# Shaping a nanobody against histidinol-phosphatase

The target is histidinol-phosphatase from Clostridia.

Target sequence: MVLASERLRISGRVVVLLVDYHVHAMGHGEREHTMADLEPFVIQAIKKGVREIGFTDHDWVCKDPDFKLFKKLQKKYPKVTIRVGLEVDHIIGREKEIASFLRNQPFDYVVGGVHHLGESRWMFDLPEHVERYNGKNIDDVYREYFETVKHAASSGLYQIMAHLDLMKVFGFRPKKRVLSLMGDLLEIIKERSLVVEINTNGLFKPVGEIYPALDILKRCFELEIPVTLSSDAHRWEDVGRELEAARSLAKKVGFRQIATFEQGKMILKKI

Starting nanobody, numbered sequentially along the chain: QVQLVESGGGLVQPGRSLRLSCAASGYTISRSFLAWYRQAPGKQRELVASIESNGFTDYADSVKGRFTISRDNGKNTVYLQMNSLKPEDTAVYYCNVIYVGYWGQGTQVTVSS

A model of the two together, with the target as the first chain:
């Protein structure tokens, strides 16, 4: 039996493992799942040295990706592994609906993200809504955000938790330590065997920081919570963006492996 | 060549209703977050209502219970039904594709006695 790692020695150079596990080929609805719209993302992944690319379009764009199309895409581009999942927008009270559309589909993994807050379903990461931060107690906003993330982590619906500290996106900081405001979220993530993504998209937001912050990543390492790498690309040009920085951050913290997924099964791979 | 064209604005008396429409061309709205924003003279543009592709809606507190956002994917059109209009609703109303950033030219709504 030939070991999977032997293909990496053909070039005679050290191969850096990069994965991009959070990619939006359909963006926010401007594109479709077609060969023409998907291929630029795969070509960019190859160009950037991304070994695995995971297509995780928003559930509100597409709940039922065409897995036959992705098999065709994989056959055309054997140099990169293509994974298929979703980013699900977690909404408290919609768990049965979410479970229903996830059931009976052969996803490699599902990413759970929180983009709405409170009964008003405030979309707190939209630039057009930034004025709604004014006058709020930011500690309370972060606390409510992390309680919603905890609800998502406890749901049993997801394998990867998206952009864990997204509440920071516009640079509003709590007075109290973020780890304190998280409560037992990371312990729940560990208990549920979930993965935390290291998401580079925050570098290109007003906050200018990777999700999650270093102190959170250090705590993930201490708790033995696996991590994975992602760009959150919404355009093909952004696939693989700053993943070397994300990988370097993981190594600096102490991670020697990252999580990958195949049909719902986690596989830890050396970085 | 994406175009969003708002219509249905006008001058009305307080307490009356208007229905705004926004027809899209060059872009299919069925999988989009859509919004109505408004901007009164001398004020910042504010969210009025939004609708996700899955039917979730959100409203500014000032219009809840009076305004209803809806869409007709077959006509590639989003609507804003505005009931019980108040002078404070006077503004230019814009439709928008959230995240993607397409904007219409706006339609004037004036509520005065």
């Amino acid at each position: 039996m030939v070991l999977a790692s032997e293909r990496l020695r053909i070039s005679g150079r050290v191969v850096v493992l990069l994965v991009d596990y959070h990619v939006h080929a359909m963006g926010h609805g401007e594109r479709e799942h077609t060969m023409a719209d998907l291929e630029p993302f795969v070509i960019q992944a190859i160009k950037k040295g991304v070994r695995e690319i995971g297509f995780t379009d928003h559930d509100w764009v597409c709940k039922d990706p065409d897995f036959k199309l992705f098999k065709k895409l994989q056959k055309k581009y054997p140099k990169v592994t293509i994974r298929v999942g979703l980013e699900v927008d977690h909404i408290i009270g919609r768990e049965k609906e979410i479970a229903s559309f996830l059931r009976n589909q052969p996803f490699d993994y599902v990413v759970g993200g929180v983009h709405h807050l409170g009964e008003s379903r405030w979309m707190f990461d939209l630039p057009e809504h930034v004025e709604r931060y004014n006058g709020k107690n930011i500690d309370d906003v972060y606390r409510e955000y992390f309680e919603t993330v905890k609800h998502a982590a406890s749901s049993g619906l997801y394998q990867i938790m998206a952009h864990l500290d997204l509440m920071k996106v516009f640079g509003f900081r709590p007075k109290k330590r973020v780890l304190s405001l998280m409560g037992d979220l990371l312990e729940i993530i560990k208990e549920r065997s979930l993965v935390v993504e290291i998401n580079t998209n925050g570098l290109f937001k007003p906050v200018g920081e990777i999700y999650p912050a270093l102190d959170i990543l250090k705590r993930c390492f201490e708790l033995e919570i696996p991590v994975t790498l992602s760009s959150d690309a919404h355009r093909w040009e952004d696939v693989g963006r700053e993943l070397e920085a994300a990988r370097s951050l993981a190594k600096k913290v102490g991670f020697r492996q990252i999580a990958t997924f195949e049909q719902g099964k986690m596989i830890l791979k050396k970085i | 060549q994406v175009q969003l064209v708002e219509s249905g604005g006008g001058l009305v008396q307080p307490g009356r209703s208007l229905r705004l429409s926004c027809a899209a061309s060059g872009y299919t709205i069925s999988r989009s977050f859509l919004a109505w924003y408004r901007q009164a003279p001398g004020k910042q543009r504010e969210l009025v209502a939004s609708i996700e592709s899955n039917g979730f809606t959100d409203y500014a507190d000032s219009v809840k219970g009076r305004f209803t956002i809806s869409r007709d994917n077959g006509k590639n059109t989003v609507y804003l039904q505005m009931n019980s209009l108040k002078p404070e609703d006077t503004a230019v109303y814009y439709c928008n594709v959230i995240y993607v950033g397409y904007w219409g030219q706006g339609t004037q709504v004036t509520v005065s006695s």

All structures and binding effects here are computed, not measured.

## Step 1: Y27G/S53R

Binder Tyr27 rests on target Glu30, and binder Ser53 hydrogen-bonds to the backbone of target Trp60. Does Y27G/S53R make a stronger binder or a weaker one?

A weaker one, by prediction, so the starting design stays. Gly27 has no lasting contact, Arg53 only grazes target Trp60 and Val61, and binder Arg31 leaves target Met26. Either swap could be responsible.

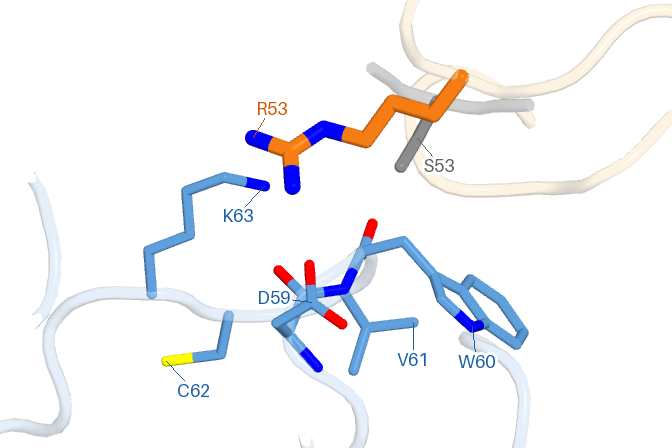
S53R near target Asp59 to Lys63, with the old side chain gray, the new one orange and target residues blue. Each close-up shows one of several predicted models, with close polar atoms joined by dashes; the text follows the consensus of the predictions, so the two can differ.

## Step 2: R31P/S32K

Binder Arg31 lies against target Met26 and Val61 and forms a salt bridge with target Glu32, while binder Ser32 brushes target His28. How does R31P/S32K affect recognition?

Predicted recognition suffers, and both swaps are dropped. The variant cannot be placed reliably on the target. Proline cannot form the salt bridge and restricts the backbone, but the lysine may also contribute.

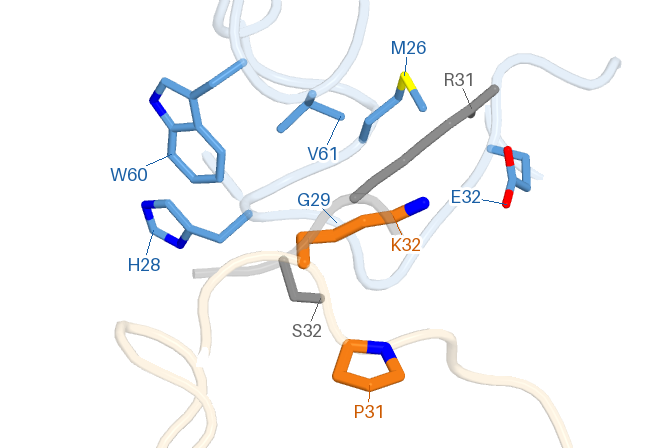
R31P/S32K laid onto the earlier design's pose, near target Met26, His28, Glu32 and Val61.

## Step 3: F33M/F56I/Y59D

Binder Phe33 touches target Trp60 and Met123, binder Phe56 touches target Arg94 and Arg121, and binder Tyr59 has no regular partner. Will F33M/F56I/Y59D let the binder engage more strongly?

Yes, in the prediction, and this becomes the best design so far. Met33 keeps target Trp60, Ile56 keeps target Arg94, and the new Asp59 makes no lasting contact. Binder Tyr37 shifts from target Glu128 to His129. Slimmer hydrophobic side chains may fit better than rings, though no swap can be credited alone.

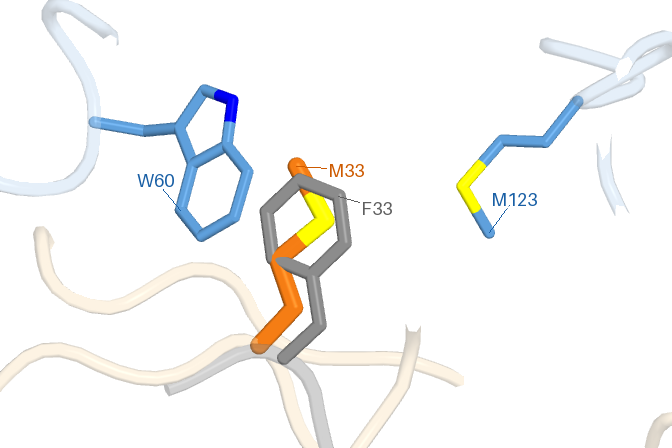
F33M beside target Trp60 and Met123.

## Step 4: R31D/S53L/Y99F

Binder Arg31 touches target Met26 and the Val61 backbone, and binder Ser53 bonds to target Trp60. In CDR3, Tyr99 sits against target His28, Trp60 and Leu126 and hydrogen-bonds to Asp125. Does R31D/S53L/Y99F favor or disfavor complex formation?

Formation is predicted to be strongly disfavored, and nothing is kept. No dependable binding arrangement emerges. Plausibly, Asp31 is repelled by nearby target Glu32, while the other swaps remove hydrogen-bonding hydroxyls.

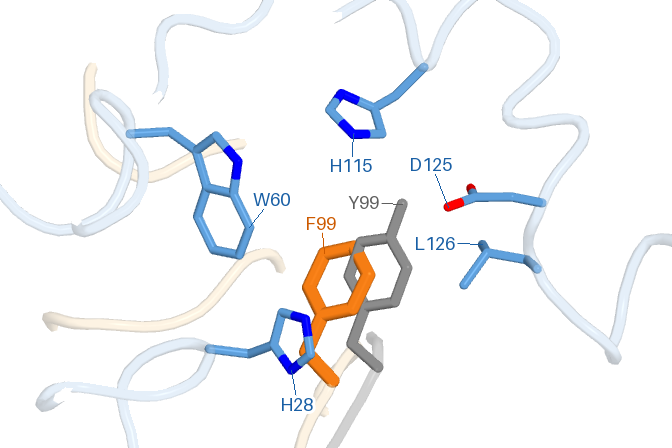
Y99F laid onto the earlier design's pose, near target His28, Trp60, Asp125 and Leu126.

## Step 5: E52N/D58S

In the binder's CDR2, Glu52 skims target Trp60, Ile91 and Arg94, and Asp58 leans on target Arg121. Would E52N/D58S help or hurt the interaction?

It is predicted to help, and both swaps carry forward. Asn52 settles against target Trp60, while Ser58 keeps target Arg121 and hydrogen-bonds to the Ser120 and Arg121 backbone. Binder Met33 also gains target Met123, and several framework contacts shift. Short, neutral polar groups may suit this surface, especially since Glu52 starts out near the like-charged target Asp89.

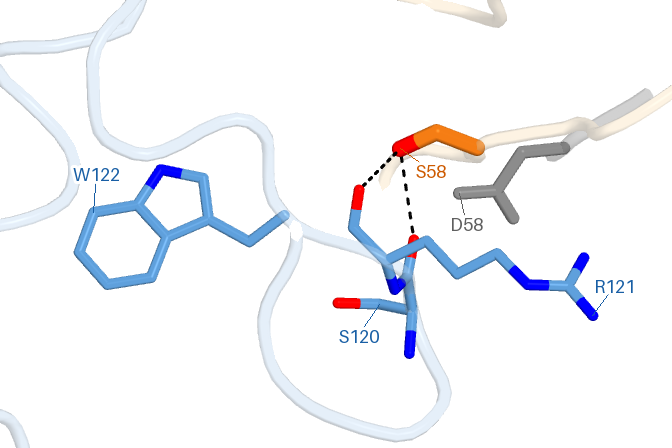
D58S beside target Ser120, Arg121 and Trp122.

## Step 6: S53R/Y99R

Binder Ser53 bonds to the target Trp60 backbone, and binder Tyr99 rests on target His28 and Leu126. Does S53R/Y99R raise binding?

It doesn't; predicted binding falls sharply, and the pair is discarded. Arg53 touches target Trp60 and bonds to the Val61 backbone, and Arg99 adds a salt bridge to target Asp125. However, binder Asn54 loses target Asp59 and Trp60. The new bonds may not repay the cost of accommodating two long, charged side chains.

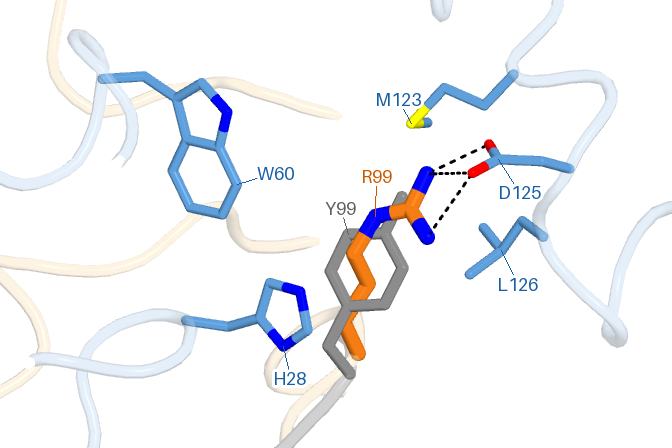
Y99R among target His28, Trp60, Asp125 and Leu126.

## Step 7: S32L/V100L

Binder Ser32 lightly brushes target His28, Gly29 and Trp60, while binder Val100 touches target His28 and Glu30. Is the S32L/V100L variant stronger or weaker than the best design so far?

Stronger, as modelled, and it takes over that place. Leu32 lies against target Gly29, and Leu100 keeps target Glu30 but not His28. Leucine may cover the backbone that glycine leaves exposed, although the two swaps are not tested separately.

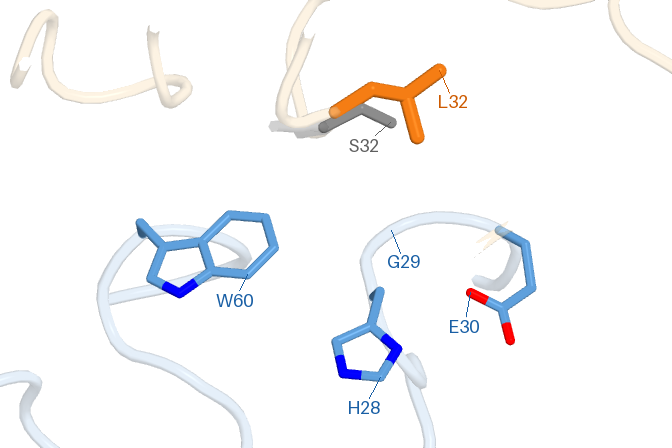
S32L near target His28, Gly29, Glu30 and Trp60.

## Step 8: N54F/Y99F

Binder Asn54 hydrogen-bonds to target Asp59 and touches Trp60. Binder Tyr99 meets target His28, Trp60 and Leu126. What does N54F/Y99F do to recognition?

Predicted recognition looks essentially the same, so neither swap is adopted. Phe54 trades the hydrogen bond for packing against target Asp59, Trp60, Lys63 and Arg94. Phe99 keeps tyrosine's partners, suggesting that the ring matters more than the hydroxyl, unless the swaps offset each other.

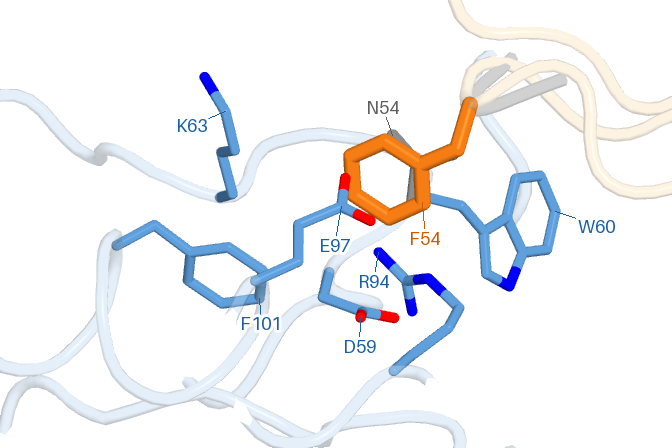
N54F near target Asp59, Trp60, Lys63 and Arg94.

## Step 9: N52R/I56F

Binder Asn52 touches target Trp60, and binder Ile56 sits against target Ile91, Arg94 and Arg121. Will N52R/I56F make the binder engage more strongly?

No, it is predicted to engage far less strongly, and is set aside. Arg52 gains a salt bridge to target Asp89 and a hydrogen bond to His116, and Phe56 keeps isoleucine's partners. Yet binder Tyr27, Asn54 and Ser58 lose hydrogen bonds, so the added bulk may disturb the wider fit.

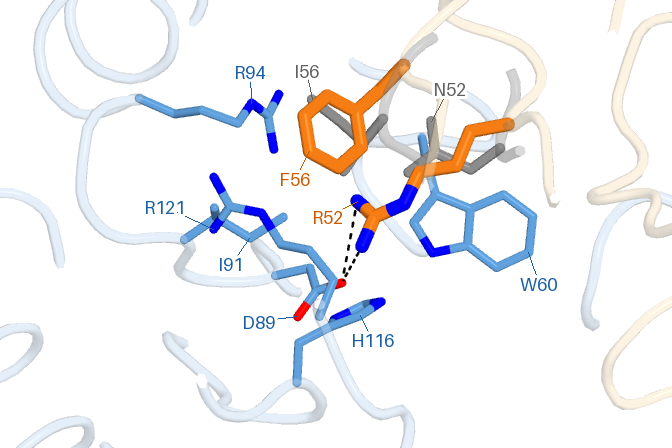
N52R/I56F near target Trp60, Asp89, Arg94 and His116.

## Step 10: N52L/I56H

Binder Asn52 again rests on target Trp60, and binder Ile56 on target Ile91, Arg94 and Arg121. Is complex formation favored or disfavored by N52L/I56H?

Heavily disfavored, by prediction, so both swaps go. Leu52 keeps target Trp60, while His56 hydrogen-bonds to target Arg94 and Glu97 but leaves Ile91 and Arg121. As in step 9, binder Asn54 and Ser58 lose hydrogen bonds, which suggests that CDR2 fits as a unit.

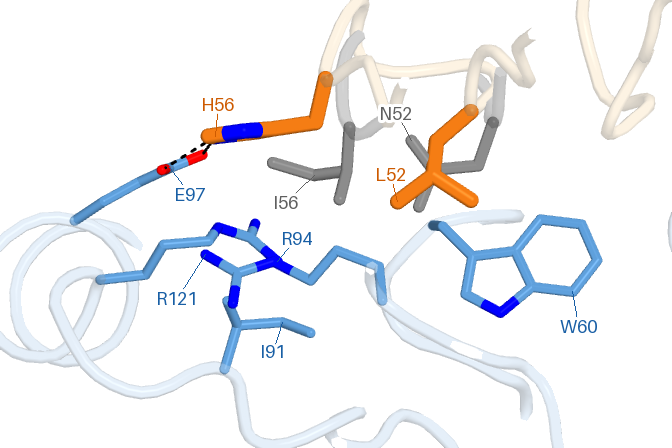
N52L/I56H near target Trp60, Ile91, Arg94, Glu97 and Arg121.

## Step 11: L32I/L100F

Binder Leu32 covers target Gly29, and binder Leu100 touches target Glu30. Would L32I/L100F help or hurt?

It is expected to hurt, and both leucines stay. Ile32 still meets target Gly29, and Phe100 spreads over target His28, Gly29 and Glu30. Contacts grow, so they do not explain the decline.

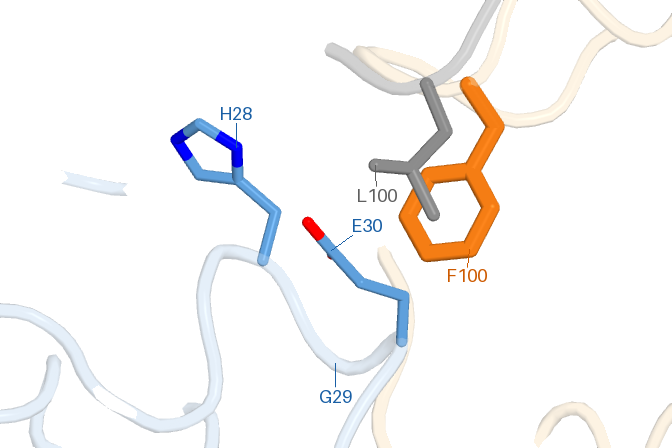
L100F beside target His28, Gly29 and Glu30.

## Step 12: S50N/S53Y

Binder Ser50 hardly reaches target Met123, and binder Ser53 bonds to the target Trp60 backbone. Does S50N/S53Y raise binding?

No, it greatly lowers computed binding, and the serines remain. Asn50 is just as peripheral. Tyr53 lies along target Trp60, Val61 and Cys62 and bonds to the Lys63 backbone, while binder Tyr27 and Arg31 change partners. A bulky residue replacing serine's short link to target Trp60 may unseat the neighboring loop.

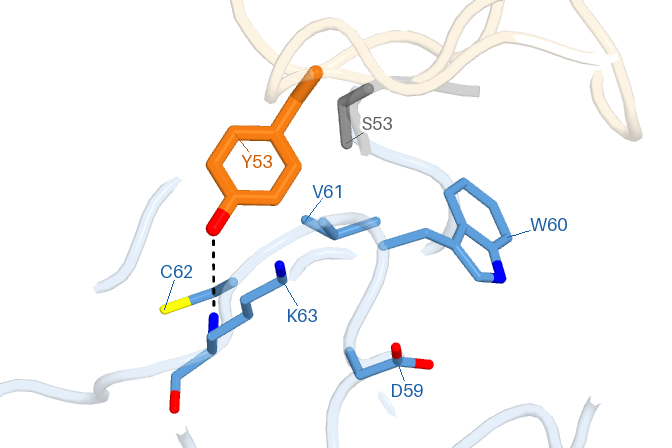
S53Y beside target Asp59 to Lys63.

## Step 13: I56D/T57D/Y99L

Binder Ile56 touches target Ile91, Arg94 and Arg121, and the backbone of binder Thr57 bonds to that same Arg121. Binder Tyr99 meets target His28, Trp60 and Leu126. Does I56D/T57D/Y99L give a stronger binder or a weaker one?

A much weaker one is predicted, and it is not retained. Its position on the target is too uncertain to assign contacts. Losing hydrophobic packing at binder position 56 and the ring at 99 are plausible causes.

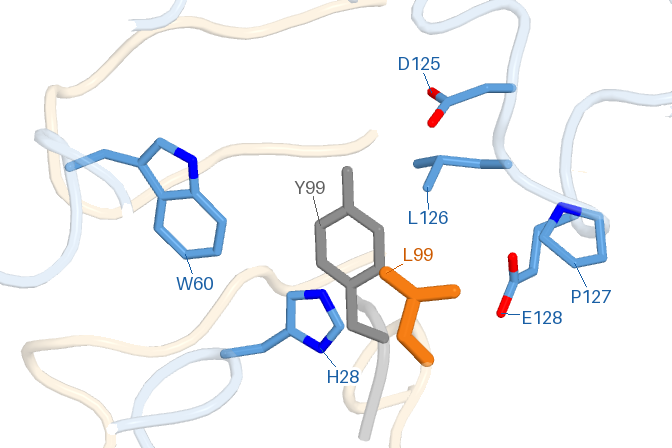
Y99L with target His28, Trp60, Asp125 and Leu126.

## Step 14: M33L/Y99S

Binder Met33 and Tyr99 both touch target Trp60, and the tyrosine also reaches target His28 and Leu126. How does recognition respond to M33L/Y99S?

It suffers badly in the prediction, and the best design so far stands. Leu33 keeps target Trp60, but Ser99 reaches only target His28. Serine is probably too small to replace the ring, though Leu33 may share the blame.

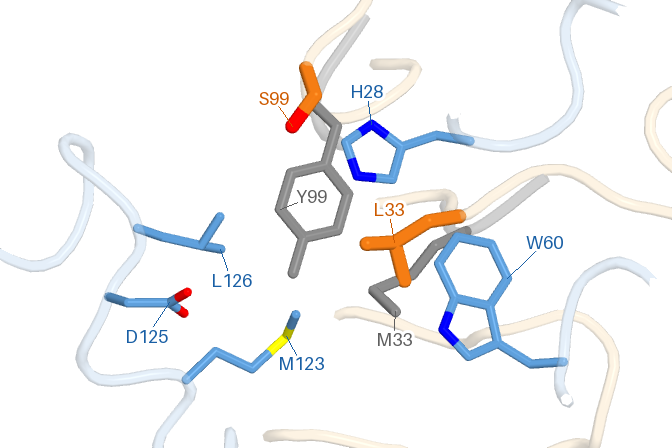
M33L/Y99S near target His28, Trp60, Met123 and Leu126.

## Step 15: Y27H/I98F

Binder Tyr27 bonds to the target Gly29 backbone and rests on Glu30, while binder Ile98 touches target Leu126. Will Y27H/I98F strengthen engagement?

No, modelled engagement weakens, and the swaps are left behind. Phe98 adds target Glu128, but His27 has no persistent contact. As in step 1, losing tyrosine's hold may be the cost.

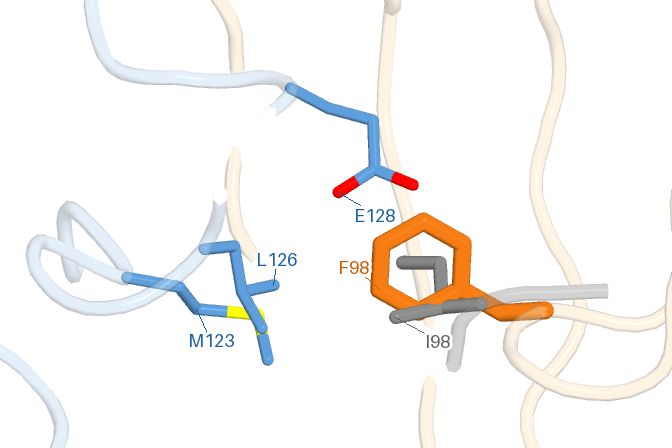
I98F near target Met123, Leu126 and Glu128.

## Which design comes out best?

The design from step 7, carrying S32L/F33M/E52N/F56I/D58S/Y59D/V100L, is predicted to bind far better than the start, with a confidently modelled interface.

Final sequence: QVQLVESGGGLVQPGRSLRLSCAASGYTISRLMLAWYRQAPGKQRELVASINSNGITSDADSVKGRFTISRDNGKNTVYLQMNSLKPEDTAVYYCNVIYLGYWGQGTQVTVSS

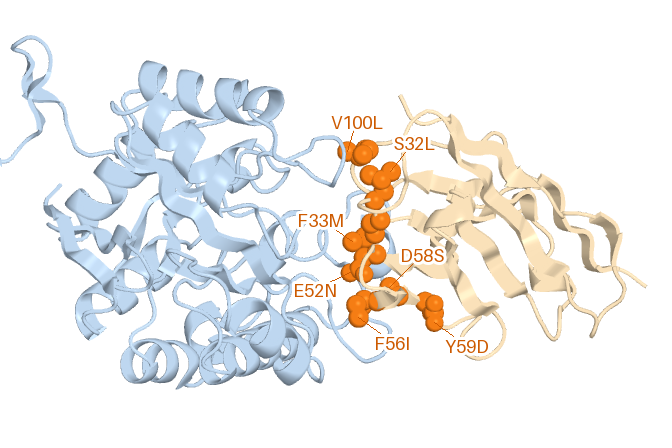
The final complex, with the target pale blue, the binder pale orange and side chains that differ from the start as orange spheres.

## What does this target want from a binder?

The predictions favor surrounding target Trp60 with binder Met33, Asn52, Ser53, Asn54 and an aromatic ring at 99. Position 53 seems to need a small hydrogen-bonding side chain, while 54 and 99 appear to tolerate phenylalanine together. Further along CDR2, they favor hydrophobic Ile56 and small, polar Ser58, which bonds to the target backbone at Ser120 and Arg121.

Along target Met26 to Glu32, they favor binder Tyr27, positively charged Arg31, and leucines at 32 and 100. Binder Ile98 covers target Leu126, with framework Tyr37, Gln44 and Leu47 extending the interface.

They disfavor bulk at binder position 53, arginine or leucine at 52, rings or acid at 56, and losing Tyr27, Arg31 or the ring at 99. Because swaps always come in groups, these preferences are inferences. Repeatedly, a new salt bridge or broader contact fails to improve predicted binding when existing hydrogen bonds are lost.